The target is a sterol carrier protein from Laceyella. The binder, a nanobody, is modelled against a site formed by a helix, a neighbouring strand and the adjoining loops. All structures and binding effects here are computed and would need to be confirmed by experiment.

Target sequence: MELIRIFTSMAEKINQDPTGISHLNDVYQLEVTSGIYQVRFADGQAEWAEGNKWEPTCSLQIKDEDLLKLVTGKLGATTAVMMGKLKVKGSIEAALRLQKVLKHYAS

Starting nanobody: EVQLVESGGGVVQPGGSLRLSCAASGFTVSDGAMYWYRQAAGIERELIASILRDGDISYVDSVKGRFTISRDNSENTMYLQMNSLRAEDTGLYYCAKSVLERIGGIYRYNPANYVWGQGTLVTVSS

Predicted starting complex, target first:
């Protein structure tokens, strides 16, 4: 499954250097073409799950292919919102924190 | 069974070089992230170098420019080339392979559950 590779790749980078998430306590719900997933950043750790294991701080609606581009830095978050490819619900501050996380690990 | 075996440690003088090997069995060295850790006496193990599934490489600042991580699929072995060695590089060097933990439908990486080698000792002394 393509999304498992995305989550695995990002988790490897975070586990290698957790400084980009060390201060976070957020749950991001990802509403994608293939389903609903959640990513939790807490206690300097990243976890993910299928479904709704945690109460989301922020929900993001995006297609699977655009999520890959966003995580790999091939699509900017602001551009994605302006083009209607990314919709954000819930805490806008949490969404901005996620943007920082993606920039930190996109290199 | 999945196993890692380190070799190549020894005693060298400051400024010297060593090449550590981490031979893998039961999996291919490119199948996931692999790491080098070191442990000095009285200190917790510290991550010093990583090579991710996609080939992305990272080092801690204290070894950057002096150490080089690599892997060779044909020999199923990961390497650590250590140059310009210093006394503070003395310690037990471990290789590790990441294992994705799934408990209660939640996925995470937990270094305590990685596959670990036995370690190889590097002593840098004048």
């Amino acid at each position: 499954m393509e999304l498992i590779r995305i989550f695995t790749s990002m988790a490897e980078k975070i586990n290698q250097d957790p400084t980009g998430i060390s201060h976070l306590n957020d749950v991001y719900q990802l509403e994608v073409t293939s389903g609903i997933y959640q990513v939790r950043f807490a206690d300097g750790q990243a976890e993910w799950a299928e479904g709704n294991k945690w109460e989301p701080t922020c929900s993001l609606q995006i297609k699977d292919e655009d999520l890959l581009k966003l995580v790999t830095g091939k699509l900017g978050a602001t551009t994605a919102v302006m083009m209607g490819k990314l919709k954000v619900k819930g805490s806008i501050e949490a969404a901005l924190r996620l943007q920082k996380v993606l920039k930190h690990y996109a290199s | 069974e999945v196993q890692l075996v380190e070799s190549g440690g020894g005693v060298v003088q400051p400024g010297g070089s060593l090449r550590l090997s981490c031979a893998a069995s039961g999996f291919t060295v490119s199948d996931g992230a692999m790491y080098w850790y070191r442990q000095a006496a009285g200190i917790e193990r510290e991550l010093i170098a990583s090579i991710l599934r996609d080939g992305d490489i990272s080092y801690v600042d204290s070894v950057k420019g002096r150490f080089t991580i690599s892997r060779d699929n044909s020999e199923n072995t990961m390497y650590l080339q250590m140059n310009s060695l210093r006394a503070e590089d003395t310690g037990l060097y471990y290789c590790a392979k990441s294992v994705l933990e799934r408990i209660g439908g939640i996925y995470r990486y937990n270094p305590a559950n990685y596959v670990w080698g036995q370690g190889t000792l590097v002593t840098v002394s004048s």

Numbering is sequential along each chain and follows no antibody scheme. Initially, the binder's CDR1 and CDR2 loops face target helix residues E12, K13 and Q16, while CDR3 lies along target strand residues E47 and W48 and reaches the helix around N15. Each mutant is made from the parent, the best design so far.

## Mutant 1

Carrying S98→G + G104→D + I106→L, the modelled complex appears far less stable than the parent's. In the parent, binder I106 rests against target E47 and W54, while S98 and G104 only graze target E12 and K53, respectively. The mutant cannot be placed reliably, so contacts do not identify the cause, and the starting design is kept.

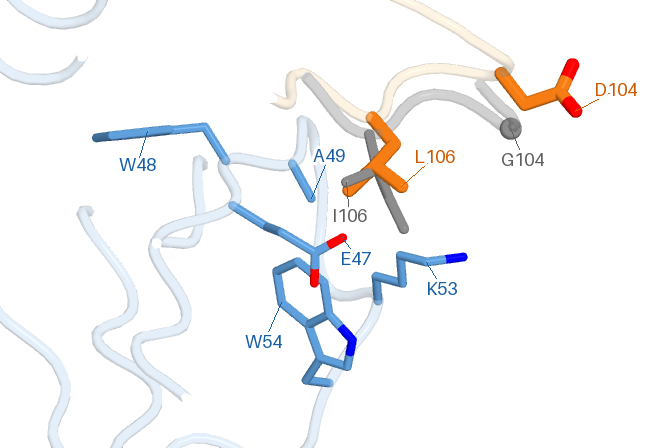
I106→L and G104→D near target E47, K53 and W54, with old side chains in gray, new ones in orange and target residues in blue. Throughout, dashed lines are the polar contacts of just the one model drawn; the description keeps to bonds found in a majority of the models.

## Mutant 2

The binder is modified by G32→S + L100→D, and its predicted affinity falls sharply. No dependable binding mode emerges. Binder G32 originally skims target E12, and L100 lies against target W48. A carboxylate is plausibly a poor substitute for leucine beside that aromatic ring, although its effect is not isolated.

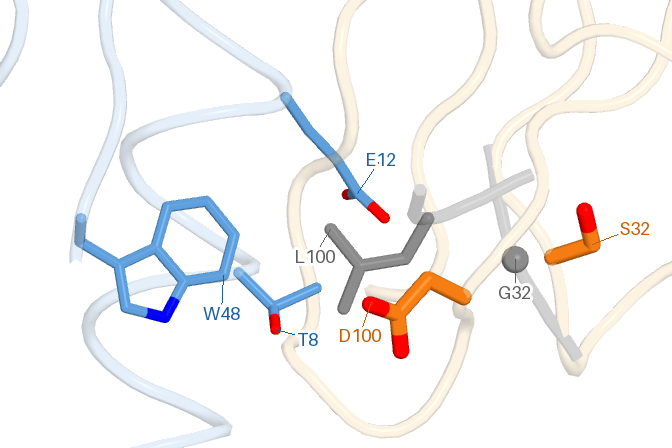
L100→D and G32→S, laid onto the parent's pose, with target T8, E12 and W48.

## Mutant 3

Given D56→S + G104→D + G105→K, the binder is expected to bind better. Two glycines with marginal contacts become interface residues: binder D104 forms a salt bridge and a backbone hydrogen bond with target K53, and K105 packs against target E50, pairing with it backbone to backbone. Binder I106 also gains contact with target K53, and Y107 packs and hydrogen-bonds with E50.

Position 56 loses a faint contact with target K13, and binder L47 leaves target Q16. Closer pairing of CDR3 with the strand may explain the net gain. This mutant becomes the parent.

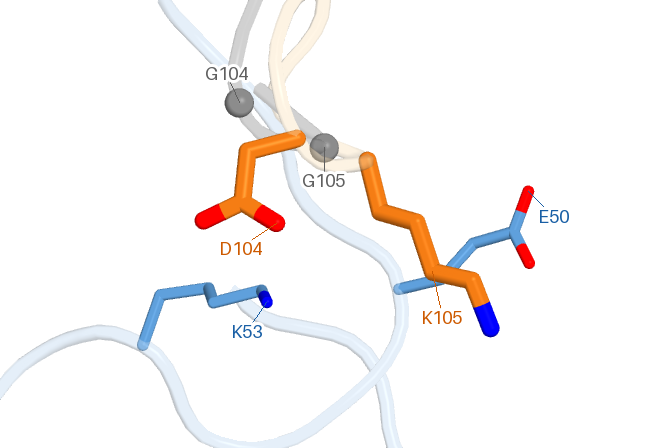
G105→K and G104→D with target E50 and K53.

## Mutant 4

With R53→Y + D104→W + K105→W, the complex is predicted to be much less stable. Binder R53 only brushes target E12 in this parent, whereas D104 and K105 engage target K53 and E50. Tryptophan cannot keep the salt bridge, and two such bulky rings may crowd the loop, but the mutant's placement is too uncertain to tell.

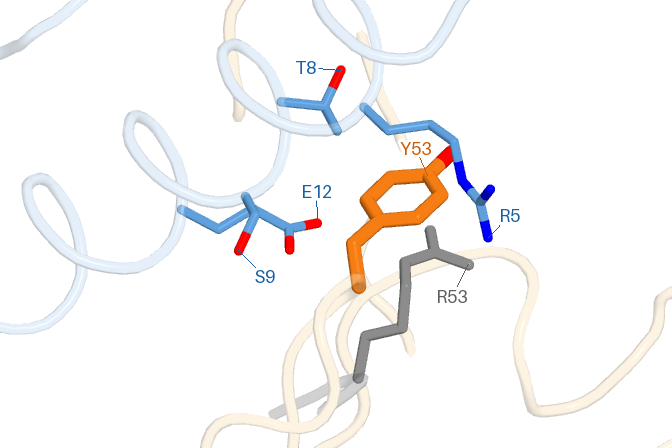
R53→Y with target R5, T8, S9 and E12.

## Mutant 5

After G32→L + A33→L + R108→S, computed affinity drops steeply, and no reliable complex is obtained. In the parent, binder A33 packs and makes a backbone hydrogen bond with target E12, G32 lies nearby, and R108 forms a salt bridge with target E47. The leucines may overfill the space beside the helix, while serine cannot supply the charge.

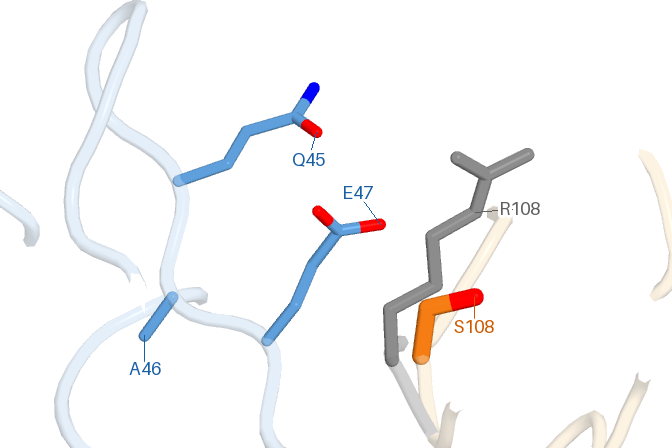
R108→S with target Q45, A46 and E47.

## Mutant 6

If the binder receives S98→N + Y107→H + Y109→E, it is predicted to bind far worse. The parent's S98 makes little contact, but Y107 lies against target W48 and E50, and Y109 covers target A11, E12 and N15. The new contacts are unresolved. Lost aromatic surface and repulsion between binder E109 and target E12 are both plausible causes.

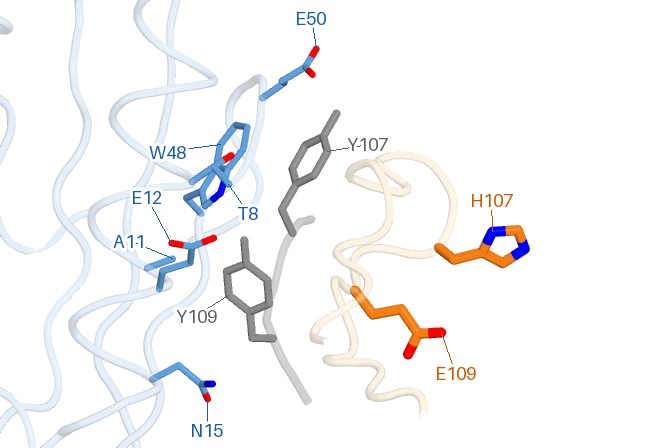
Y109→E and Y107→H, laid onto the parent's pose, with target A11, E12, N15, W48 and E50.

## Mutant 7

Carrying S58→N + S98→P, the modelled complex appears far more stable than the parent's. Binder N58 in CDR2 packs against target Q16, which serine scarcely reached. Position 98 trades a light touch on target E12 for one on N15. Elsewhere, binder Y35 gains a hydrogen bond to target N15, and S50 settles against Q16.

Proline may help indirectly by stiffening the base of CDR3, although the two contributions cannot be separated. Both substitutions are carried forward.

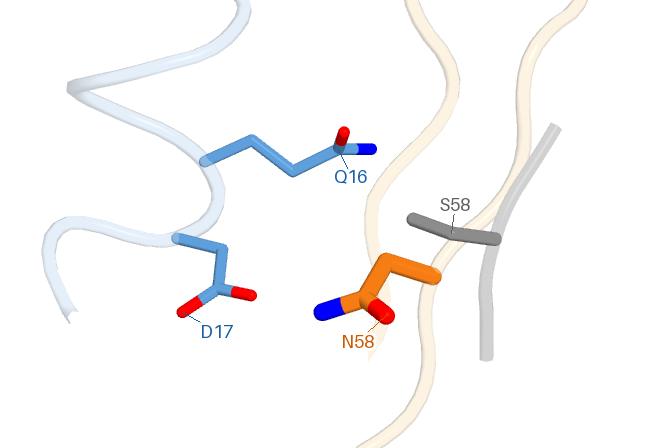
S58→N with target Q16 and D17.

## Mutant 8

The binder is altered by L52→S + D104→Q + Y107→I, and its predicted affinity falls greatly. In the parent, these positions hold the target's helix, K53 and strand, respectively. The mutant docks differently, with S52 against target E50, Q104 against T33 and I107 just reaching K63. Weakening three attachment points together probably undermines the original orientation.

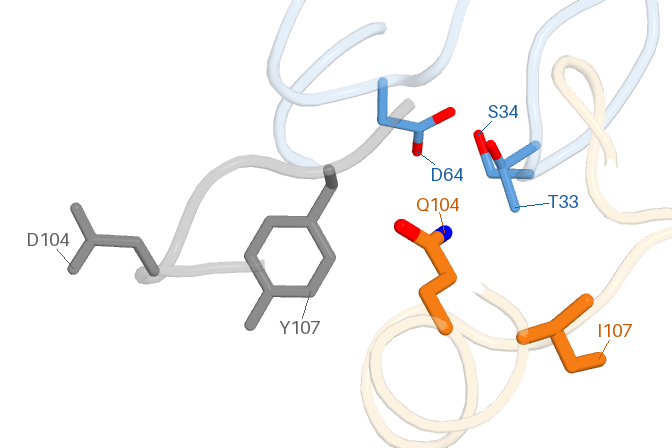
Y107→I and D104→Q, with the parent laid onto the new pose, near target T33, S34 and D64.

## Mutant 9

Given S56→D + D104→G + K105→G, the binder is expected to bind about as well as the parent, which is retained. This reverses the substitutions of mutant 3. The glycines give up the bonds to target K53 and E50, and binder I106 and Y107 lose their packing on those residues. Position 56 stays marginal.

The contacts do not explain the neutral result. Perhaps these interactions matter less once N58 and P98 are present.

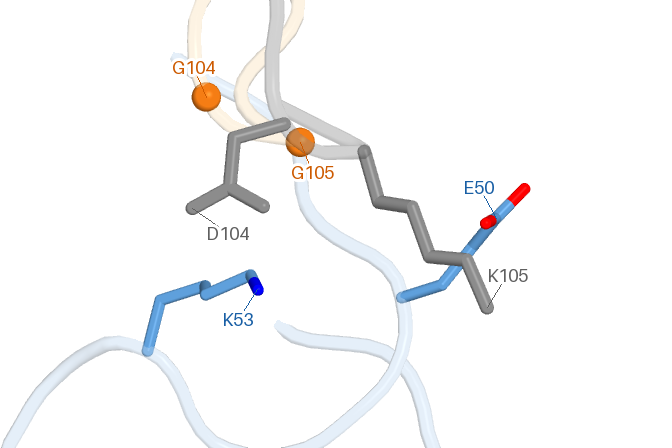
K105→G and D104→G with target E50 and K53.

## Mutant 10

With S30→D + D54→S, the computed complex appears about as stable as before. Neither position, in CDR1 and CDR2 respectively, makes lasting contact with the target before or after substitution, and net charge is unchanged. Both observations fit a neutral outcome, and the parent stays.

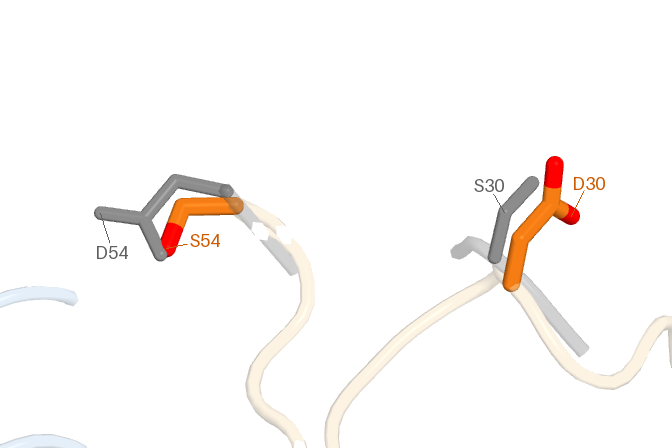
D54→S and S30→D, with no target residue close enough to be drawn.

## Mutant 11

After G32→S + K105→G, predicted affinity falls. Binder position 32 loses its faint contact with target E12, and position 105 its backbone pairing with E50. The salt bridge from binder D104 to target K53 also disappears, as do the contacts of Y107 with E50. A looser CDR3 could be responsible, but K105→G is tolerated in mutant 9, so the surrounding sequence or G32→S may matter.

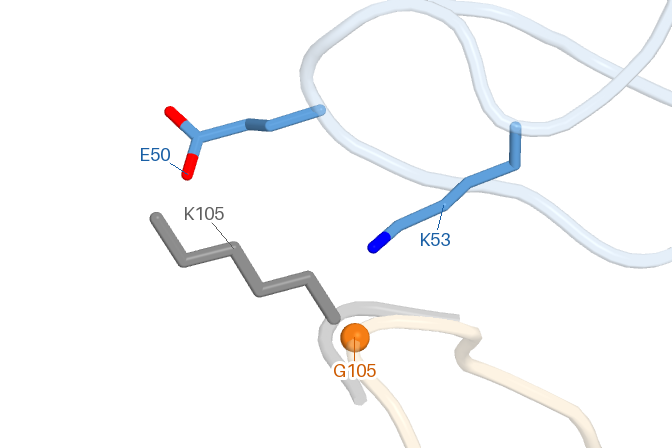
K105→G with target E50 and K53.

## Mutant 12

If the binder receives R53→N + R102→H + Y107→F, it is predicted to bind much more weakly, with no well-defined orientation. The parent's R53 and R102 only skim target E12 and E50, but their charge may suit this acidic surface. Phenylalanine also lacks the hydroxyl with which binder Y107 can hydrogen-bond to target E50. Any of these losses could contribute.

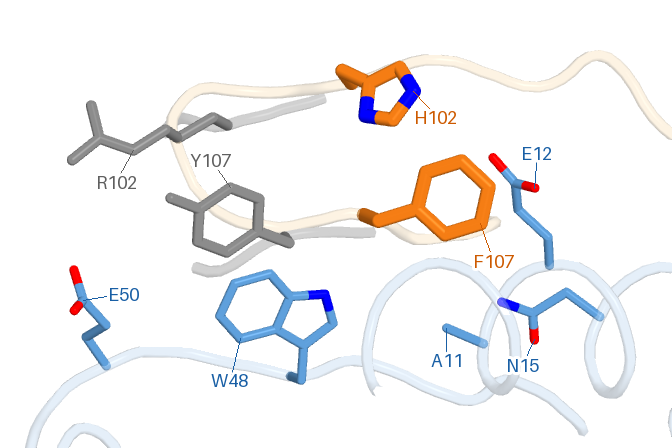
Y107→F and R102→H with target E12, N15, W48 and E50.

## Mutant 13

Carrying G32→A + D54→S + N58→H, the modelled complex appears more stable than the parent's. Binder H58 keeps the packing on target Q16 and adds packing and a hydrogen bond with D17, just beyond the helix. Binder S56 gains a backbone hydrogen bond to Q16, although S50 no longer packs there.

Neither A32 nor S54 makes steady contact, so the reach of the polar histidine ring is an attractive but unproven explanation. All three substitutions enter the parent.

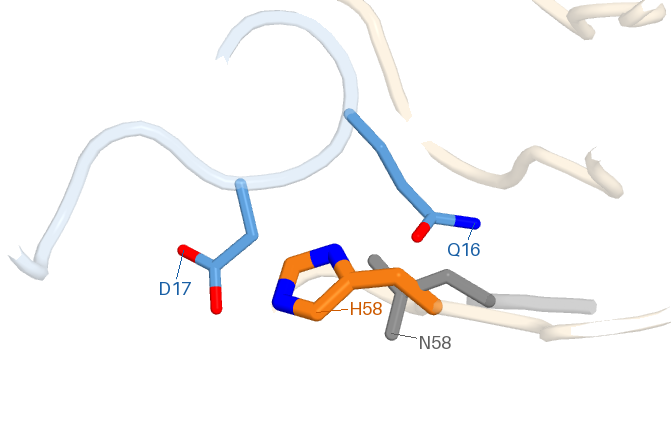
N58→H with target Q16 and D17.

## Mutant 14

The binder is modified by S56→Q + Y114→L, and its computed affinity drops sharply. Position 56 loses its backbone hydrogen bond to target Q16, and leucine cannot replace the bond from binder Y114 to target N15. Binder L52 also leaves Q16, and H58 leaves D17. New contacts from binder R53, H58 and Y109 to target E12, Q16 and T8, respectively, apparently fail to compensate.

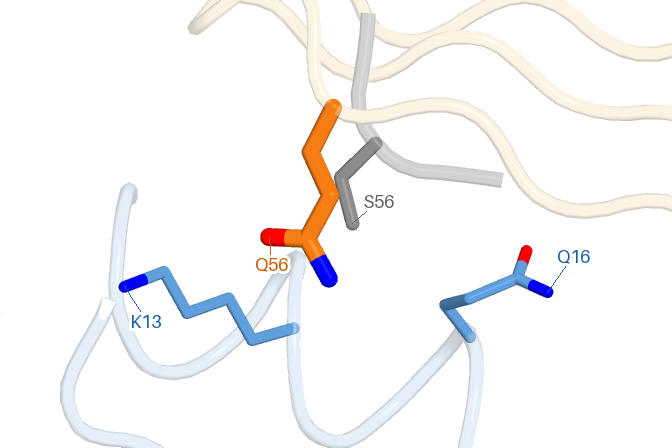
S56→Q with target K13 and Q16.

## Mutant 15

Given A33→K + L52→F + Y114→M, the binder is expected to bind far worse. In the parent, A33 and L52 fit against target E12, with L52 also covering K13 and Q16. Larger residues may not fit here, and methionine lacks the hydroxyl that Y114 offers target N15. No trustworthy mutant structure is available to check either idea.

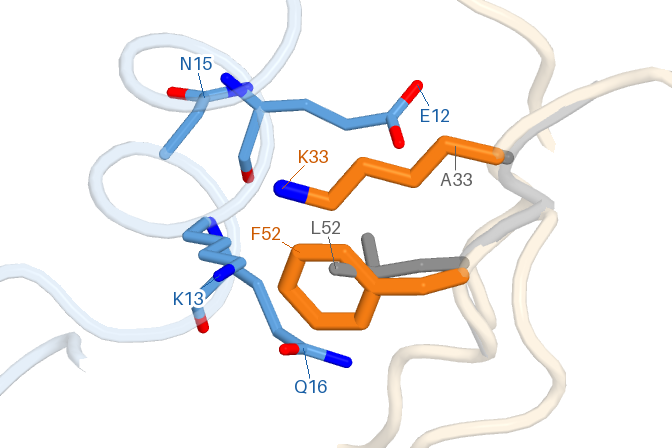
L52→F and A33→K, laid onto the parent's pose, with target E12, K13, N15 and Q16.

## Mutant 16

With I106→T + R108→P, the complex is predicted to be much less stable, and its geometry is uncertain. The parent's I106 nestles among target E47, K53 and W54, while R108 pairs with the charge of E47. Threonine offers less nonpolar surface, and proline removes the charge and may distort the backbone beside the strand.

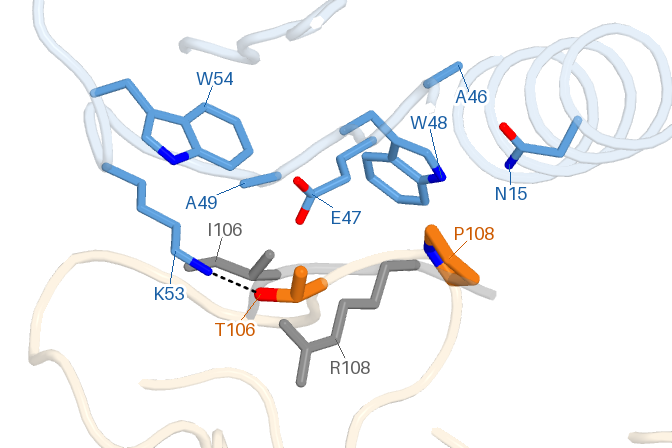
I106→T and R108→P with target E47, W48, K53 and W54.

## Mutant 17

After H58→N + K105→G + Y109→L, predicted affinity falls steeply. Binder N58 hydrogen-bonds to the backbone of target Q16 but misses D17, and L109 retains target A11 and N15 but loses E12. Binder G105 keeps the backbone pairing with target E50, although I106 leaves K53.

Binder Y35 gains contacts with target E12 and N15, and Y107 with I4. Reduced coverage at positions 58 and 109 may outweigh these additions.

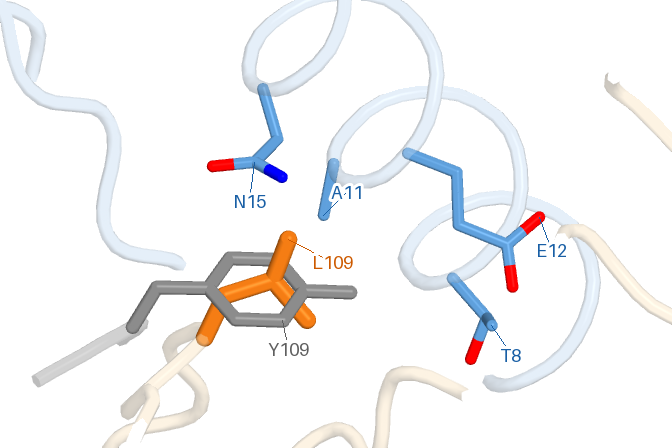
Y109→L with target T8, A11, E12 and N15.

## Mutant 18

If the binder receives S50→G + L52→Q, it is predicted to bind far more weakly. Glycine removes the hydrogen bond from binder S50 to target Q16. Binder Q52 makes its own bond to Q16 but gives up leucine's packing on target E12 and K13. The packing of binder A33 and the hydrogen bonds of S56 and H58 are also lost, suggesting a broadly loosened hold on the helix.

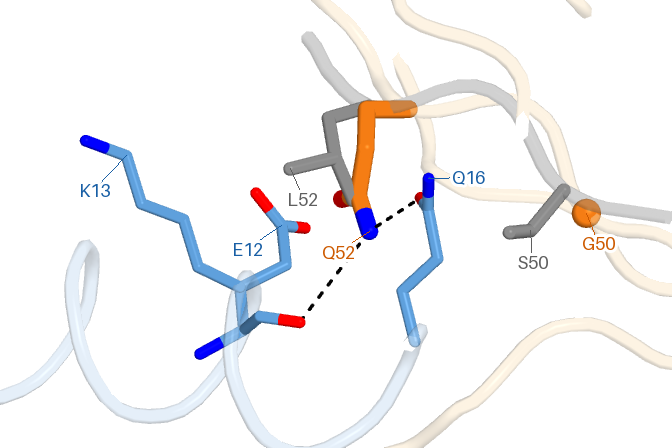
L52→Q and S50→G with target E12, K13 and Q16.

## Mutant 19

Carrying A33→K + Y107→V, the modelled complex appears far less stable and has no reliable arrangement. Lysine could in principle pair with target E12, but may be too long for the space binder A33 occupies. Valine has neither the ring nor the hydroxyl that Y107 presents to target W48 and E50. The parent is retained.

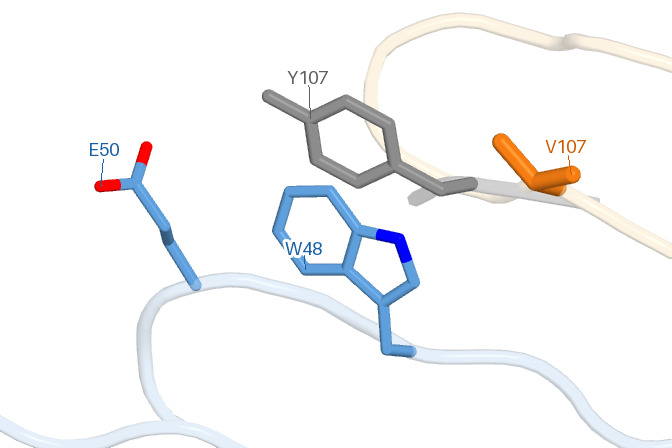
Y107→V with target W48 and E50.

## Final design

The best design is mutant 13, predicted to bind far better than the starting nanobody, with a confidently modelled interface. Relative to the start, it carries G32→A + D54→S + D56→S + S58→H + S98→P + G104→D + G105→K.

Final sequence: EVQLVESGGGVVQPGGSLRLSCAASGFTVSDAAMYWYRQAAGIERELIASILRSGSIHYVDSVKGRFTISRDNSENTMYLQMNSLRAEDTGLYYCAKPVLERIDKIYRYNPANYVWGQGTLVTVSS

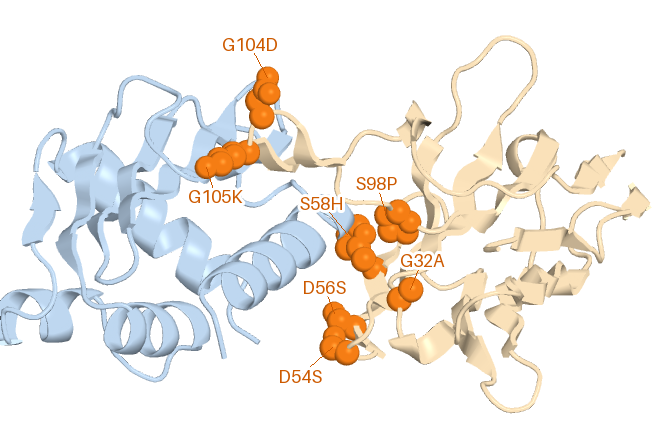
The final complex, with the target in pale blue, the binder in pale orange and side chains that differ from the start as orange spheres.

## What the target wants from a binder

The predictions favor a binder that holds the helix and strand together. At the helix, they favor small A33 and aliphatic L52 against target E12, positive R53 to pair with its charge, and aromatic Y109 across target A11, E12 and N15. Polar partners complete this side: binder Y35 and Y114 for target N15, S50 and the S56 backbone for Q16, and H58 for D17. Proline at binder position 98 accompanies the largest predicted gain, together with better packing at position 58.

Along the strand, the models favor binder Y107 against target W48 and E50, hydrophobic I106 near W54, and positive R108 opposite E47. Binder D104 and K105 add backbone hydrogen bonds, although their benefit appears to depend on context.

The predictions argue against bulk at binder position 33, acidic residues at 100 or 109, and replacing L52, I106, Y107, R108, Y109 or Y114. Each of these cautions is inferred from mutants with several substitutions, so the cost of any one alone remains uncertain.